# Fitting a nanobody to two loops of an endonuclease

The surface covered by our nanobody consisted of two loops on a single-stranded DNA endonuclease from Sphingomonadaceae. One offered a leucine among prolines and a glycine, and the other a phenylalanine with a methionine nearby. Nobody measured binding here: every structure and outcome came from a computer prediction.

The target was this: MSLLSRTASRMLLANARMSARHPAFDPYPLVRLFNPLGPGTWLVSELYPDGDTLFGLADLGFGCPELGCFSLREVAGIHLPFGMGIERDRMFRTRQRMSRWTEVSRLLGSIGAAQAYLDQMERAFGSIPEIPLKRG

We started from this nanobody: QVQLQESGGGLVQAGGSLRLSCAASGSTSLIYGMGWYRQAPGKEREFVAAIFVDGSTNYADSVKGRFTISRDNAKNTVYLQMNSLKPEDTAVYYCAVLWYENLTELYWGQGTQVTVSS

Backbone model:
């Protein structure tokens, strides 16, 4: 079970390099990870050079989505019944930057609710204005 | 209550085959998946194989290519075909069920002994 493809890892590493050089850089989330049996959703935009530290938005189901760092190894090590684990959403695509995902997810209390809202708005208006990401 | 009836265990020589069966009865709960775990003496119970309501399957790396899980929906029964058995496959094999009501907890059968002699 591989959470990151080779291509996704390369793109995530490139985003981390851009963020290191450009504090106002507001990447798109490139990878969505999720718990197939319950709460838990991660939107990932960066992978640090150590090959383990991810940056993105984590929603563990407590109504408090958080933007920050988390470990790829720790997420990949979550064990669920019948040998299941955290999965990568192979169909995930977005036209929204990480800052917009963070804002809407915090307002609505979950990444899932934000997904529904952003999908609705994109159908109605074709696009949604971008807001730059502030780290910290 | 769900009742799980396991059968098909026994003694077999290395390289041989066995087929385990697990029939579920007495439950009106919706089953998400059924499968097998095993526990060798002095070791923790470990995942072997599972089949889910949508027909998808999952296998532990140690049994891939040798074990096959299948289902007979008419009998609410799952089977574990174990081929190319090795002494390290010796264990008590437990049938397990996971239902939609509680996706965090497995319900266990009583287990059946599989012994693979060298």
């Amino acid at each position: 079970m591989s959470l990151l493809s080779r291509t996704a890892s390369r793109m995530l590493l490139a985003n981390a390099r851009m963020s290191a050089r450009h504090p106002a850089f507001d990447p798109y989330p490139l990878v969505r990870l999720f718990n197939p049996l319950g709460p838990g959703t991660w939107l990932v935009s960066e992978l640090y050079p150590d090959g383990d530290t991810l940056f993105g938005l984590a929603d563990l189901g407590f109504g408090c989505p958080e933007l920050g760092c988390f470990s790829l190894r720790e997420v990949a090590g979550i064990h669920l019944p019948f040998g299941m684990g955290i999965e990568r959403d192979r169909m995930f695509r977005t036209r929204q930057r990480m800052s917009r995902w963070t804002e809407v997810s915090r307002l609505l209390g979950s990444i899932g609710a934000a997904q529904a809202y952003l999908d609705q708005m994109e159908r109605a208006f074709g696009s949604i204005p971008e807001i730059p990401l502030k780290r910290g | 209550q769900v009742q799980l009836q396991e059968s098909g265990g026994g003694l077999v020589q290395a390289g041989g085959s066995l087929r385990l069966s697990c029939a579920a009865s007495g439950s009106t709960s919706l089953i998400y998946g059924m499968g097998w775990y095993r526990q060798a003496p002095g070791k923790e119970r470990e995942f072997v194989a599972a089949i889910f309501v949508d027909g998808s399957t999952n296998y532990a790396d140690s049994v891939k290519g040798r074990f096959t899980i299948s289902r007979d929906n008419a009998k609410n029964t799952v089977y574990l075909q174990m081929n190319s058995l090795k002494p390290e496959d010796t264990a008590v094999y437990y049938c397990a069920v996971l239902w939609y009501e509680n996706l965090t907890e497995l319900y266990w059968g009583q287990g059946t002994q599989v012994t693979v002699s060298s």

The target's F82 sat at the centre, surrounded by the binder's framework residues Y37 and F47, its CDR2 residues A50 and F52, and its CDR3 residues A96, L98 and L106. Binder Y37 and N58 hydrogen-bonded to that loop's backbone, while binder Y32 and L103 rested on target L37 in the other loop.

Every mutation was in the binder. Each mutant was built from and compared with the best design so far, which I'll call the baseline.

## 1. Y32R/L98G/L103G

With Y32R/L98G/L103G, the nanobody was predicted to bind far less readily. Y32 in CDR1 and L103 had covered target L37, and L98 had met target P81 and F82. The mutant could not be placed reliably, perhaps because two glycines removed hydrophobic surface and loosened CDR3.

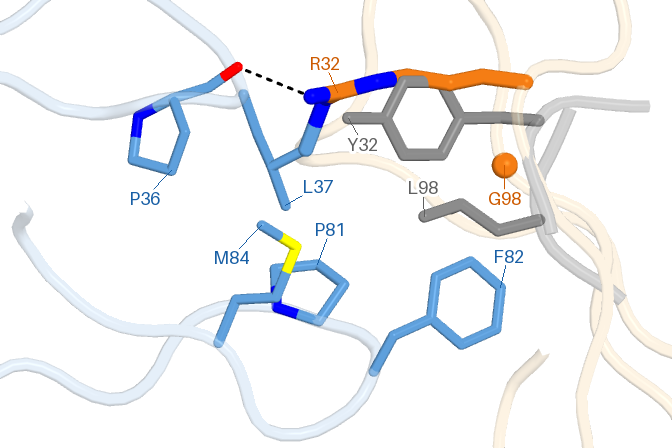
Here are Y32R and L98G near target L37, P81 and F82, with old side chains gray, new ones orange and target residues blue. In every panel, a dashed line is a polar contact in that particular model; the text goes by what most predictions agree on, which may be fewer bonds.

## 2. A96S/T104V/L106E

As for A96S/T104V/L106E, modelled binding was much looser, with no dependable pose. A96 and L106 had lain against target F82, while T104 only grazed target P81. A hydroxyl and a negative charge probably made poor neighbours for a nonpolar ring.

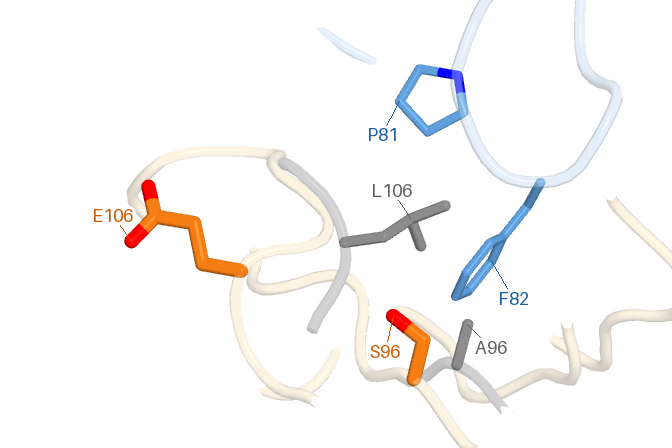
L106E and A96S appear beside target P81 and F82.

## 3. Y32R/V53S/L103W

For Y32R/V53S/L103W, predicted binding was far higher, and this became the baseline. R32 kept the tyrosine's contact with target L37 and added hydrogen bonds to the backbone of target P36 and L37. Where L103 had reached only target L37, W103 also spread over N35, G38, P39 and L80. Binder L98 gained contact with target L37 too, while position 53 in CDR2 had no lasting contact before or after.

Arginine can donate hydrogen bonds to backbone carbonyls, and a flat indole suits a stretch of glycine and proline. Both plausibly helped, though this mutant could not apportion the credit.

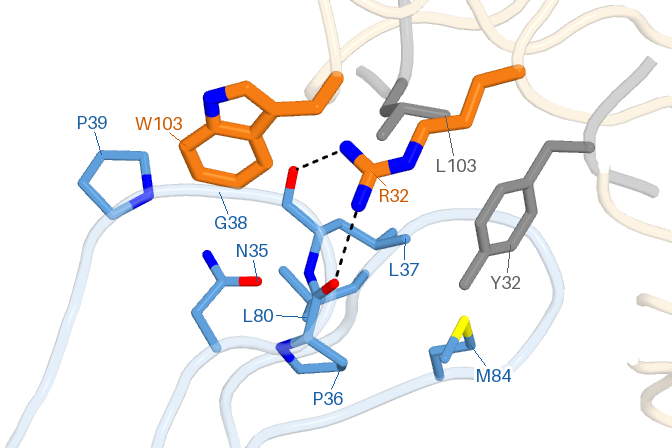
L103W and Y32R are shown with target N35 through P39 and L80.

## 4. G35Y/F52L/L98I

Carrying G35Y/F52L/L98I, the nanobody was expected to bind much less readily. Binder G35 in CDR1 had skimmed target F82, which F52 and L98 both held. No trustworthy complex emerged. Tyrosine may have crowded the ring's space while the other changes reshaped its surroundings.

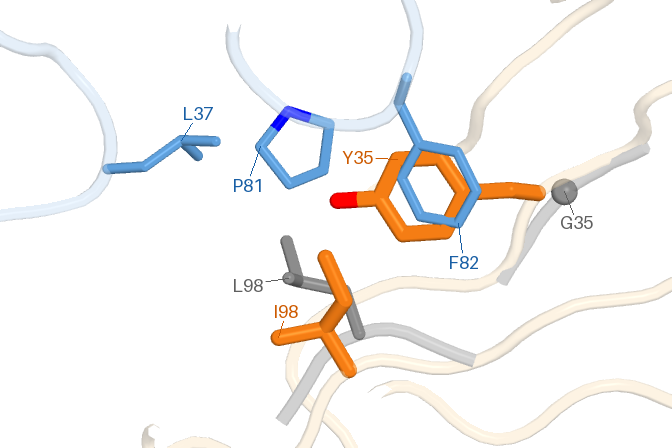
L98I and G35Y are laid onto the baseline pose near target L37, P81 and F82.

## 5. F52Y/A96R/W103Y

F52Y/A96R/W103Y gave a far looser predicted hold and an uncertain placement. F52 and A96 had flanked target F82, so arginine likely brought bulk and charge into a tight, oily space. Tyrosine at 103 also offered a smaller ring to the target's L37 loop.

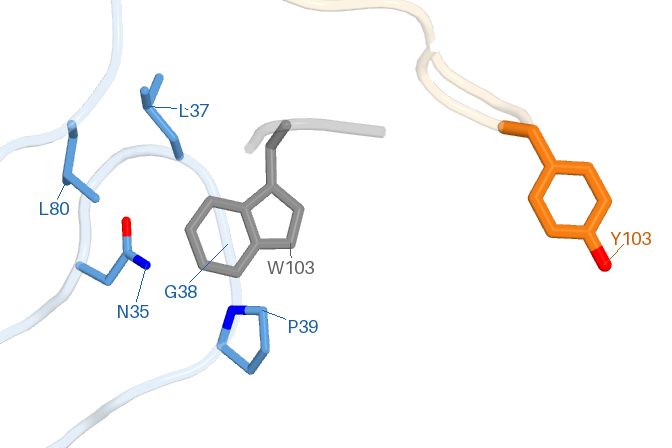
W103Y is overlaid on the baseline pose with target N35, L37, G38, P39 and L80.

## 6. G33M/M34I/W103V

For G33M/M34I/W103V, computed binding was far lower. In CDR1, G33 had only brushed target F82, whereas M33 reached target L37, F82 and M84; position 34 stayed marginal. But V103 kept only target L37, R32 lost its hydrogen bond to that residue, and F52 came off target F82. The methionine's new contacts apparently could not repay those losses.

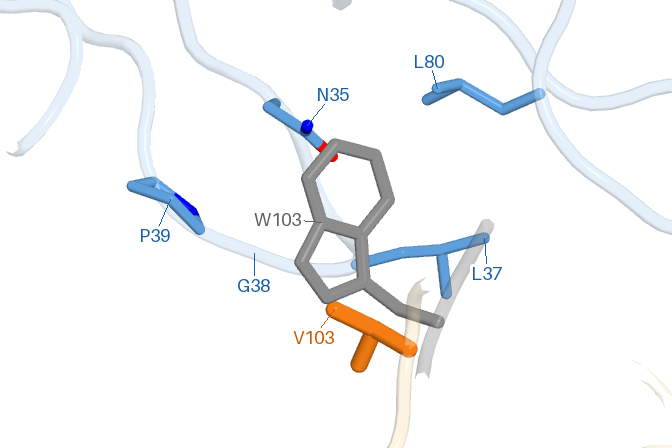
W103V is drawn against target N35, L37, G38, P39 and L80.

## 7. G33L/F52N/N58W

With G33L/F52N/N58W, the nanobody was modelled as binding far less readily and found no convincing position. F52 had covered target F82 and M84, N58 had bonded to the F82 backbone, and G33 had sat at that residue's edge. Losing both an aromatic wall and a small polar anchor probably undermined CDR2.

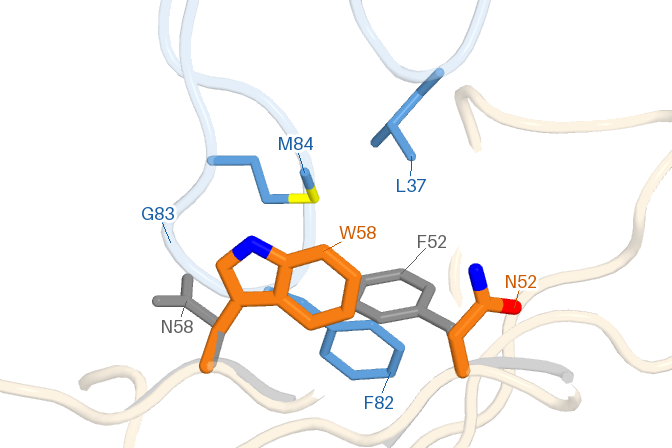
N58W and F52N are superimposed on the baseline pose by target F82, G83 and M84.

## 8. R32D/G35D/L106Q

Turning to R32D/G35D/L106Q, predicted binding was much looser, with the pose unresolved. Aspartate could not donate the hydrogen bonds that R32 had made to target P36 and L37. The other two mutations put polar groups at positions bordering target F82, likely a further cost.

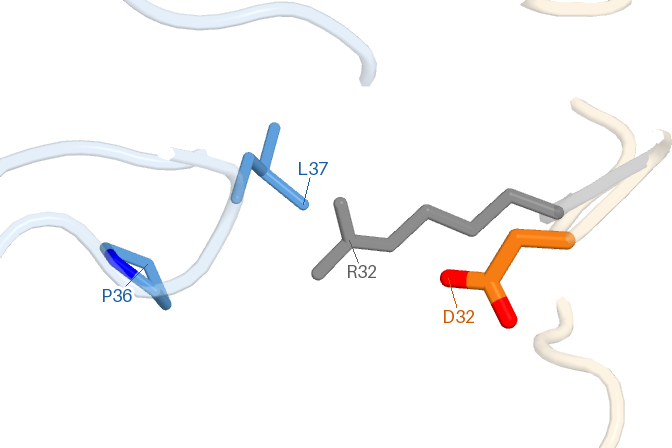
R32D is set on the baseline pose beside target P36 and L37.

## 9. F52W/L98W/W103L

For F52W/L98W/W103L, expected binding was far lower, and no reliable arrangement appeared. F52 and L98 had already fitted against target F82, so tryptophans may have overfilled that space. Meanwhile, position 103 returned to the leucine that had earlier reached only target L37.

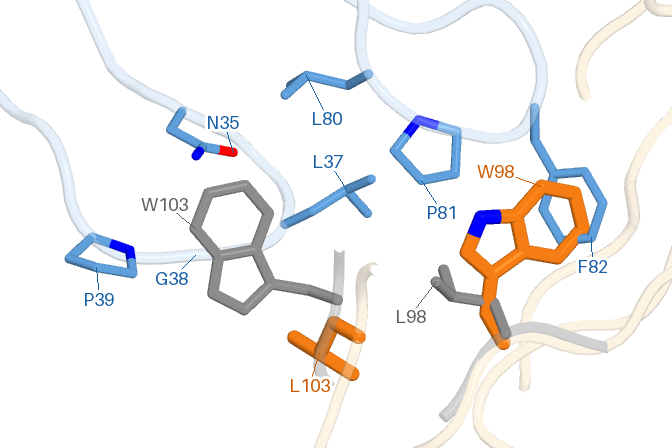
W103L and L98W are laid onto the baseline pose near target L37, P39, P81 and F82.

## 10. R32M/N58S/W103V

Given R32M/N58S/W103V, the nanobody was predicted to bind much less readily, with no settled placement. R32 and N58 had each bonded to the backbone of one target loop. Methionine lacked a side-chain donor, serine was perhaps too short, and valine offered little of tryptophan's breadth.

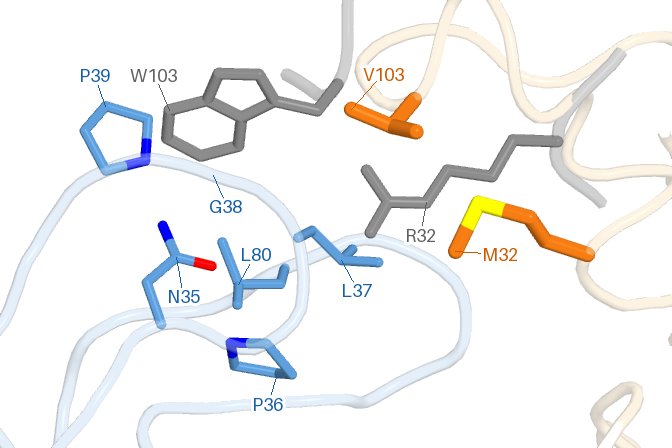
W103V and R32M appear with target N35 through P39 and L80.

## 11. R32G/G33Y/L98I

As for R32G/G33Y/L98I, the modelled grip was far looser and the pose doubtful. Glycine removed the side chain that had bonded to target P36 and L37. Tyrosine added bulk near target F82, and isoleucine's earlier branch may have fitted poorly where L98 had bridged both target loops.

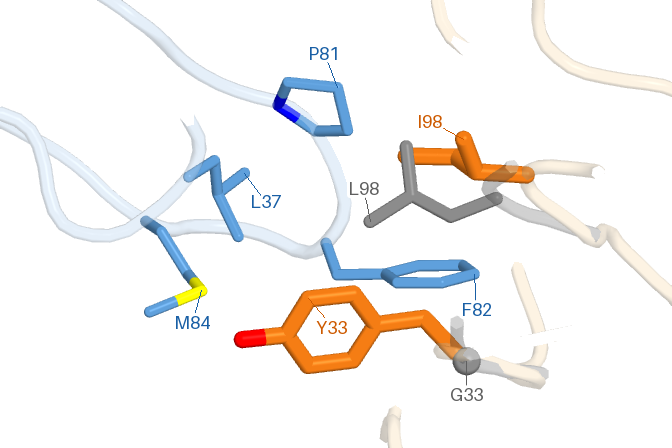
L98I and G33Y are overlaid on the baseline pose with target L37, P81, F82 and M84.

## 12. R32L/L98K/T104L

For R32L/L98K/T104L, predicted binding was much lower, without a credible complex. L98 had nestled among target L37, P81 and F82, presumably a costly place for lysine's charge. Leucine at 32 gave up arginine's hydrogen bonds, while T104 had made little contact to lose.

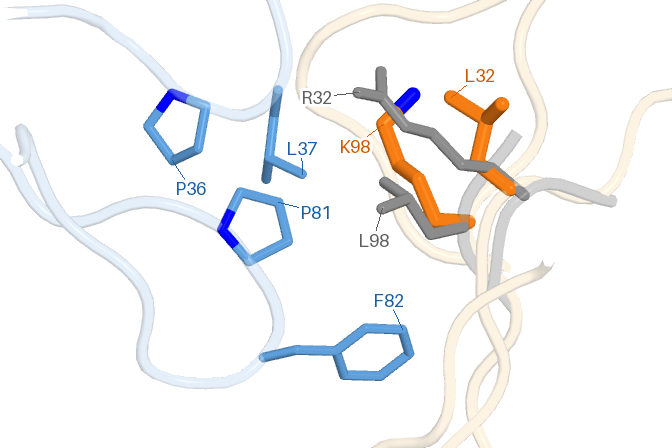
L98K and R32L are placed on the baseline pose near target P36, L37, P81 and F82.

## 13. R32Y/G33M/A96L

With R32Y/G33M/A96L, the nanobody was expected to bind far less readily and could not be docked with confidence. The original tyrosine at 32 had touched target L37 without arginine's hydrogen bonds. Enlarging G33 and A96 may also have squeezed the room for target F82.

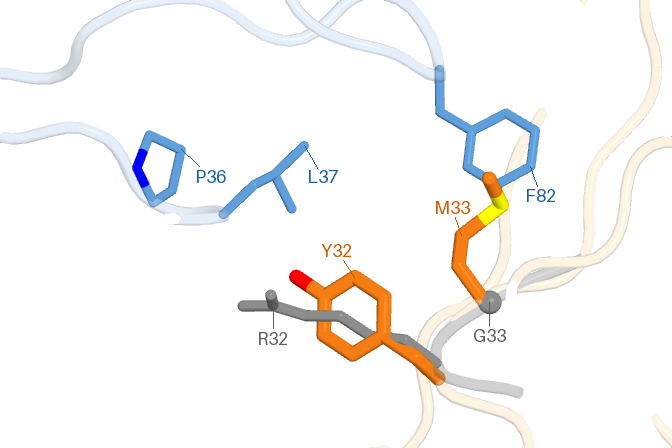
R32Y and G33M are superimposed on the baseline pose beside target P36, L37 and F82.

## 14. G33W/G35M/A96F

G33W/G35M/A96F made computed binding much looser and left the placement unclear. All three mutations enlarged tiny residues bordering target F82. Since R32 and W103 remained and the newcomers were hydrophobic, crowding seemed the simplest explanation.

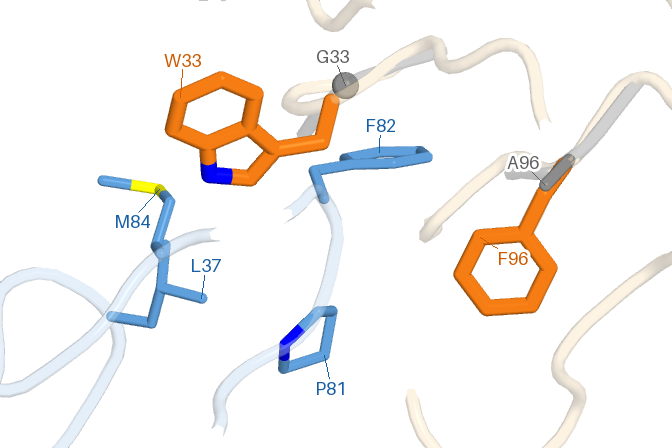
G33W and A96F are laid onto the baseline pose among target L37, P81, F82 and M84.

## 15. G35Q/F52W/L98F

For G35Q/F52W/L98F, modelled binding was far lower, with no firm pose. F52 and L98 had enclosed target F82, with binder G35 at its fringe. Larger rings and a polar glutamine probably spoiled that fit.

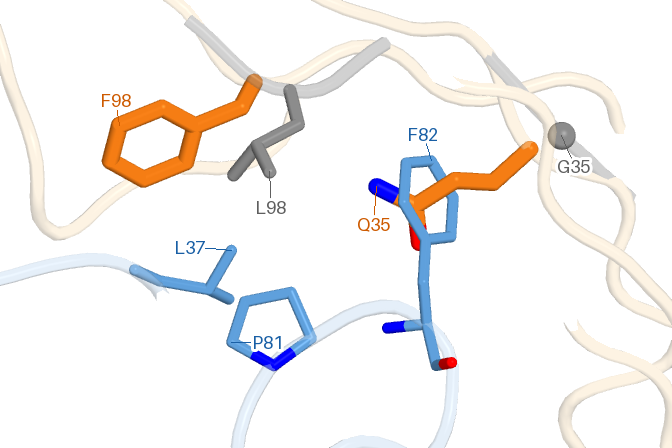
L98F and G35Q are set on the baseline pose near target L37, P81 and F82.

## 16. L30S/D54S/T104D

With L30S/D54S/T104D, the nanobody was predicted to bind more readily, and this became the baseline. Positions 30 in CDR1 and 54 in CDR2 made no persistent target contact in either form, and D104 grazed target P81 just as threonine had. The contacts did not explain the gain.

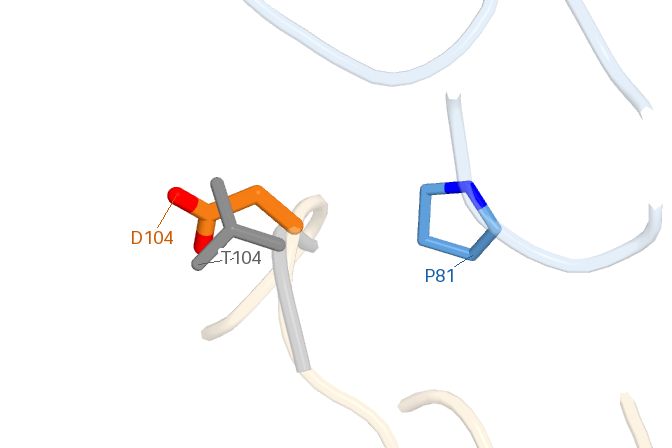
T104D is shown beside target P81.

## 17. A50W/N58Y/W103Q

As for A50W/N58Y/W103Q, predicted binding was far looser than the new baseline's, and the pose was unreliable. A50 had adjoined target F82, N58 had bonded to the backbone of target F82 and G83, and W103 had covered target L37, G38 and P39. Two large rings may have obstructed one loop while glutamine covered the other poorly.

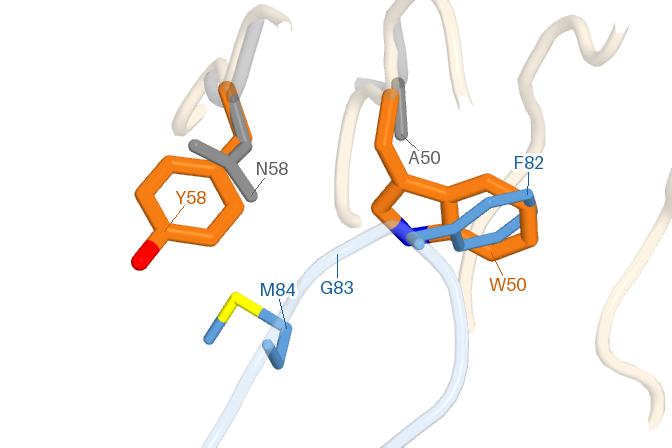
N58Y and A50W are overlaid on the baseline pose by target F82, G83 and M84.

## What the predictions favored

The best design was mutant 16, which carried L30S/Y32R/V53S/D54S/L103W/T104D relative to the start. It was predicted to bind far better than the starting nanobody, with moderate confidence in its interface.

Its sequence was this: QVQLQESGGGLVQAGGSLRLSCAASGSTSSIRGMGWYRQAPGKEREFVAAIFSSGSTNYADSVKGRFTISRDNAKNTVYLQMNSLKPEDTAVYYCAVLWYENWDELYWGQGTQVTVSS

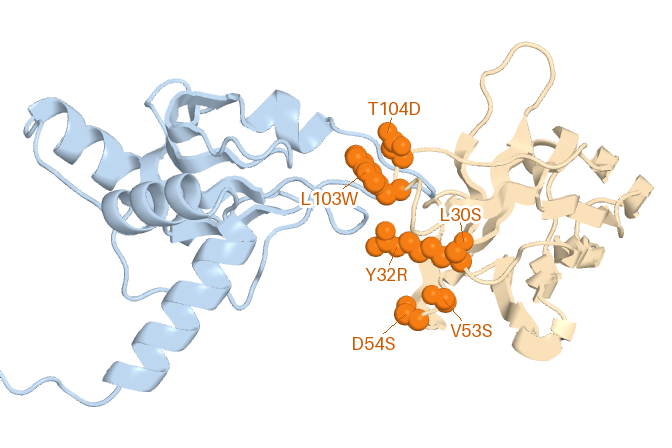
The whole complex shows the target in pale blue, the binder in pale orange and the side chains changed from the start as orange spheres.

So what did this target want? Mutations always came in threes, so lessons about single positions remained inferences. Around target F82, the predictions favored a hydrophobic pocket with room inside: aromatics at binder positions 37, 47 and 52, leucines at 98 and 106, and small residues at 33, 35, 50 and 96. Binder Y37 and N58 supplied hydrogen bonds to that loop's backbone.

At the target's L37 loop, they favored a long hydrogen-bond donor at binder position 32 together with a broad aromatic at 103, here arginine and tryptophan. Polar residues were accepted at the binder's peripheral positions 30, 53, 54 and 104. The combinations to avoid, by these predictions, were those that filled or charged the pocket, removed the backbone hydrogen bonds, or shrank W103.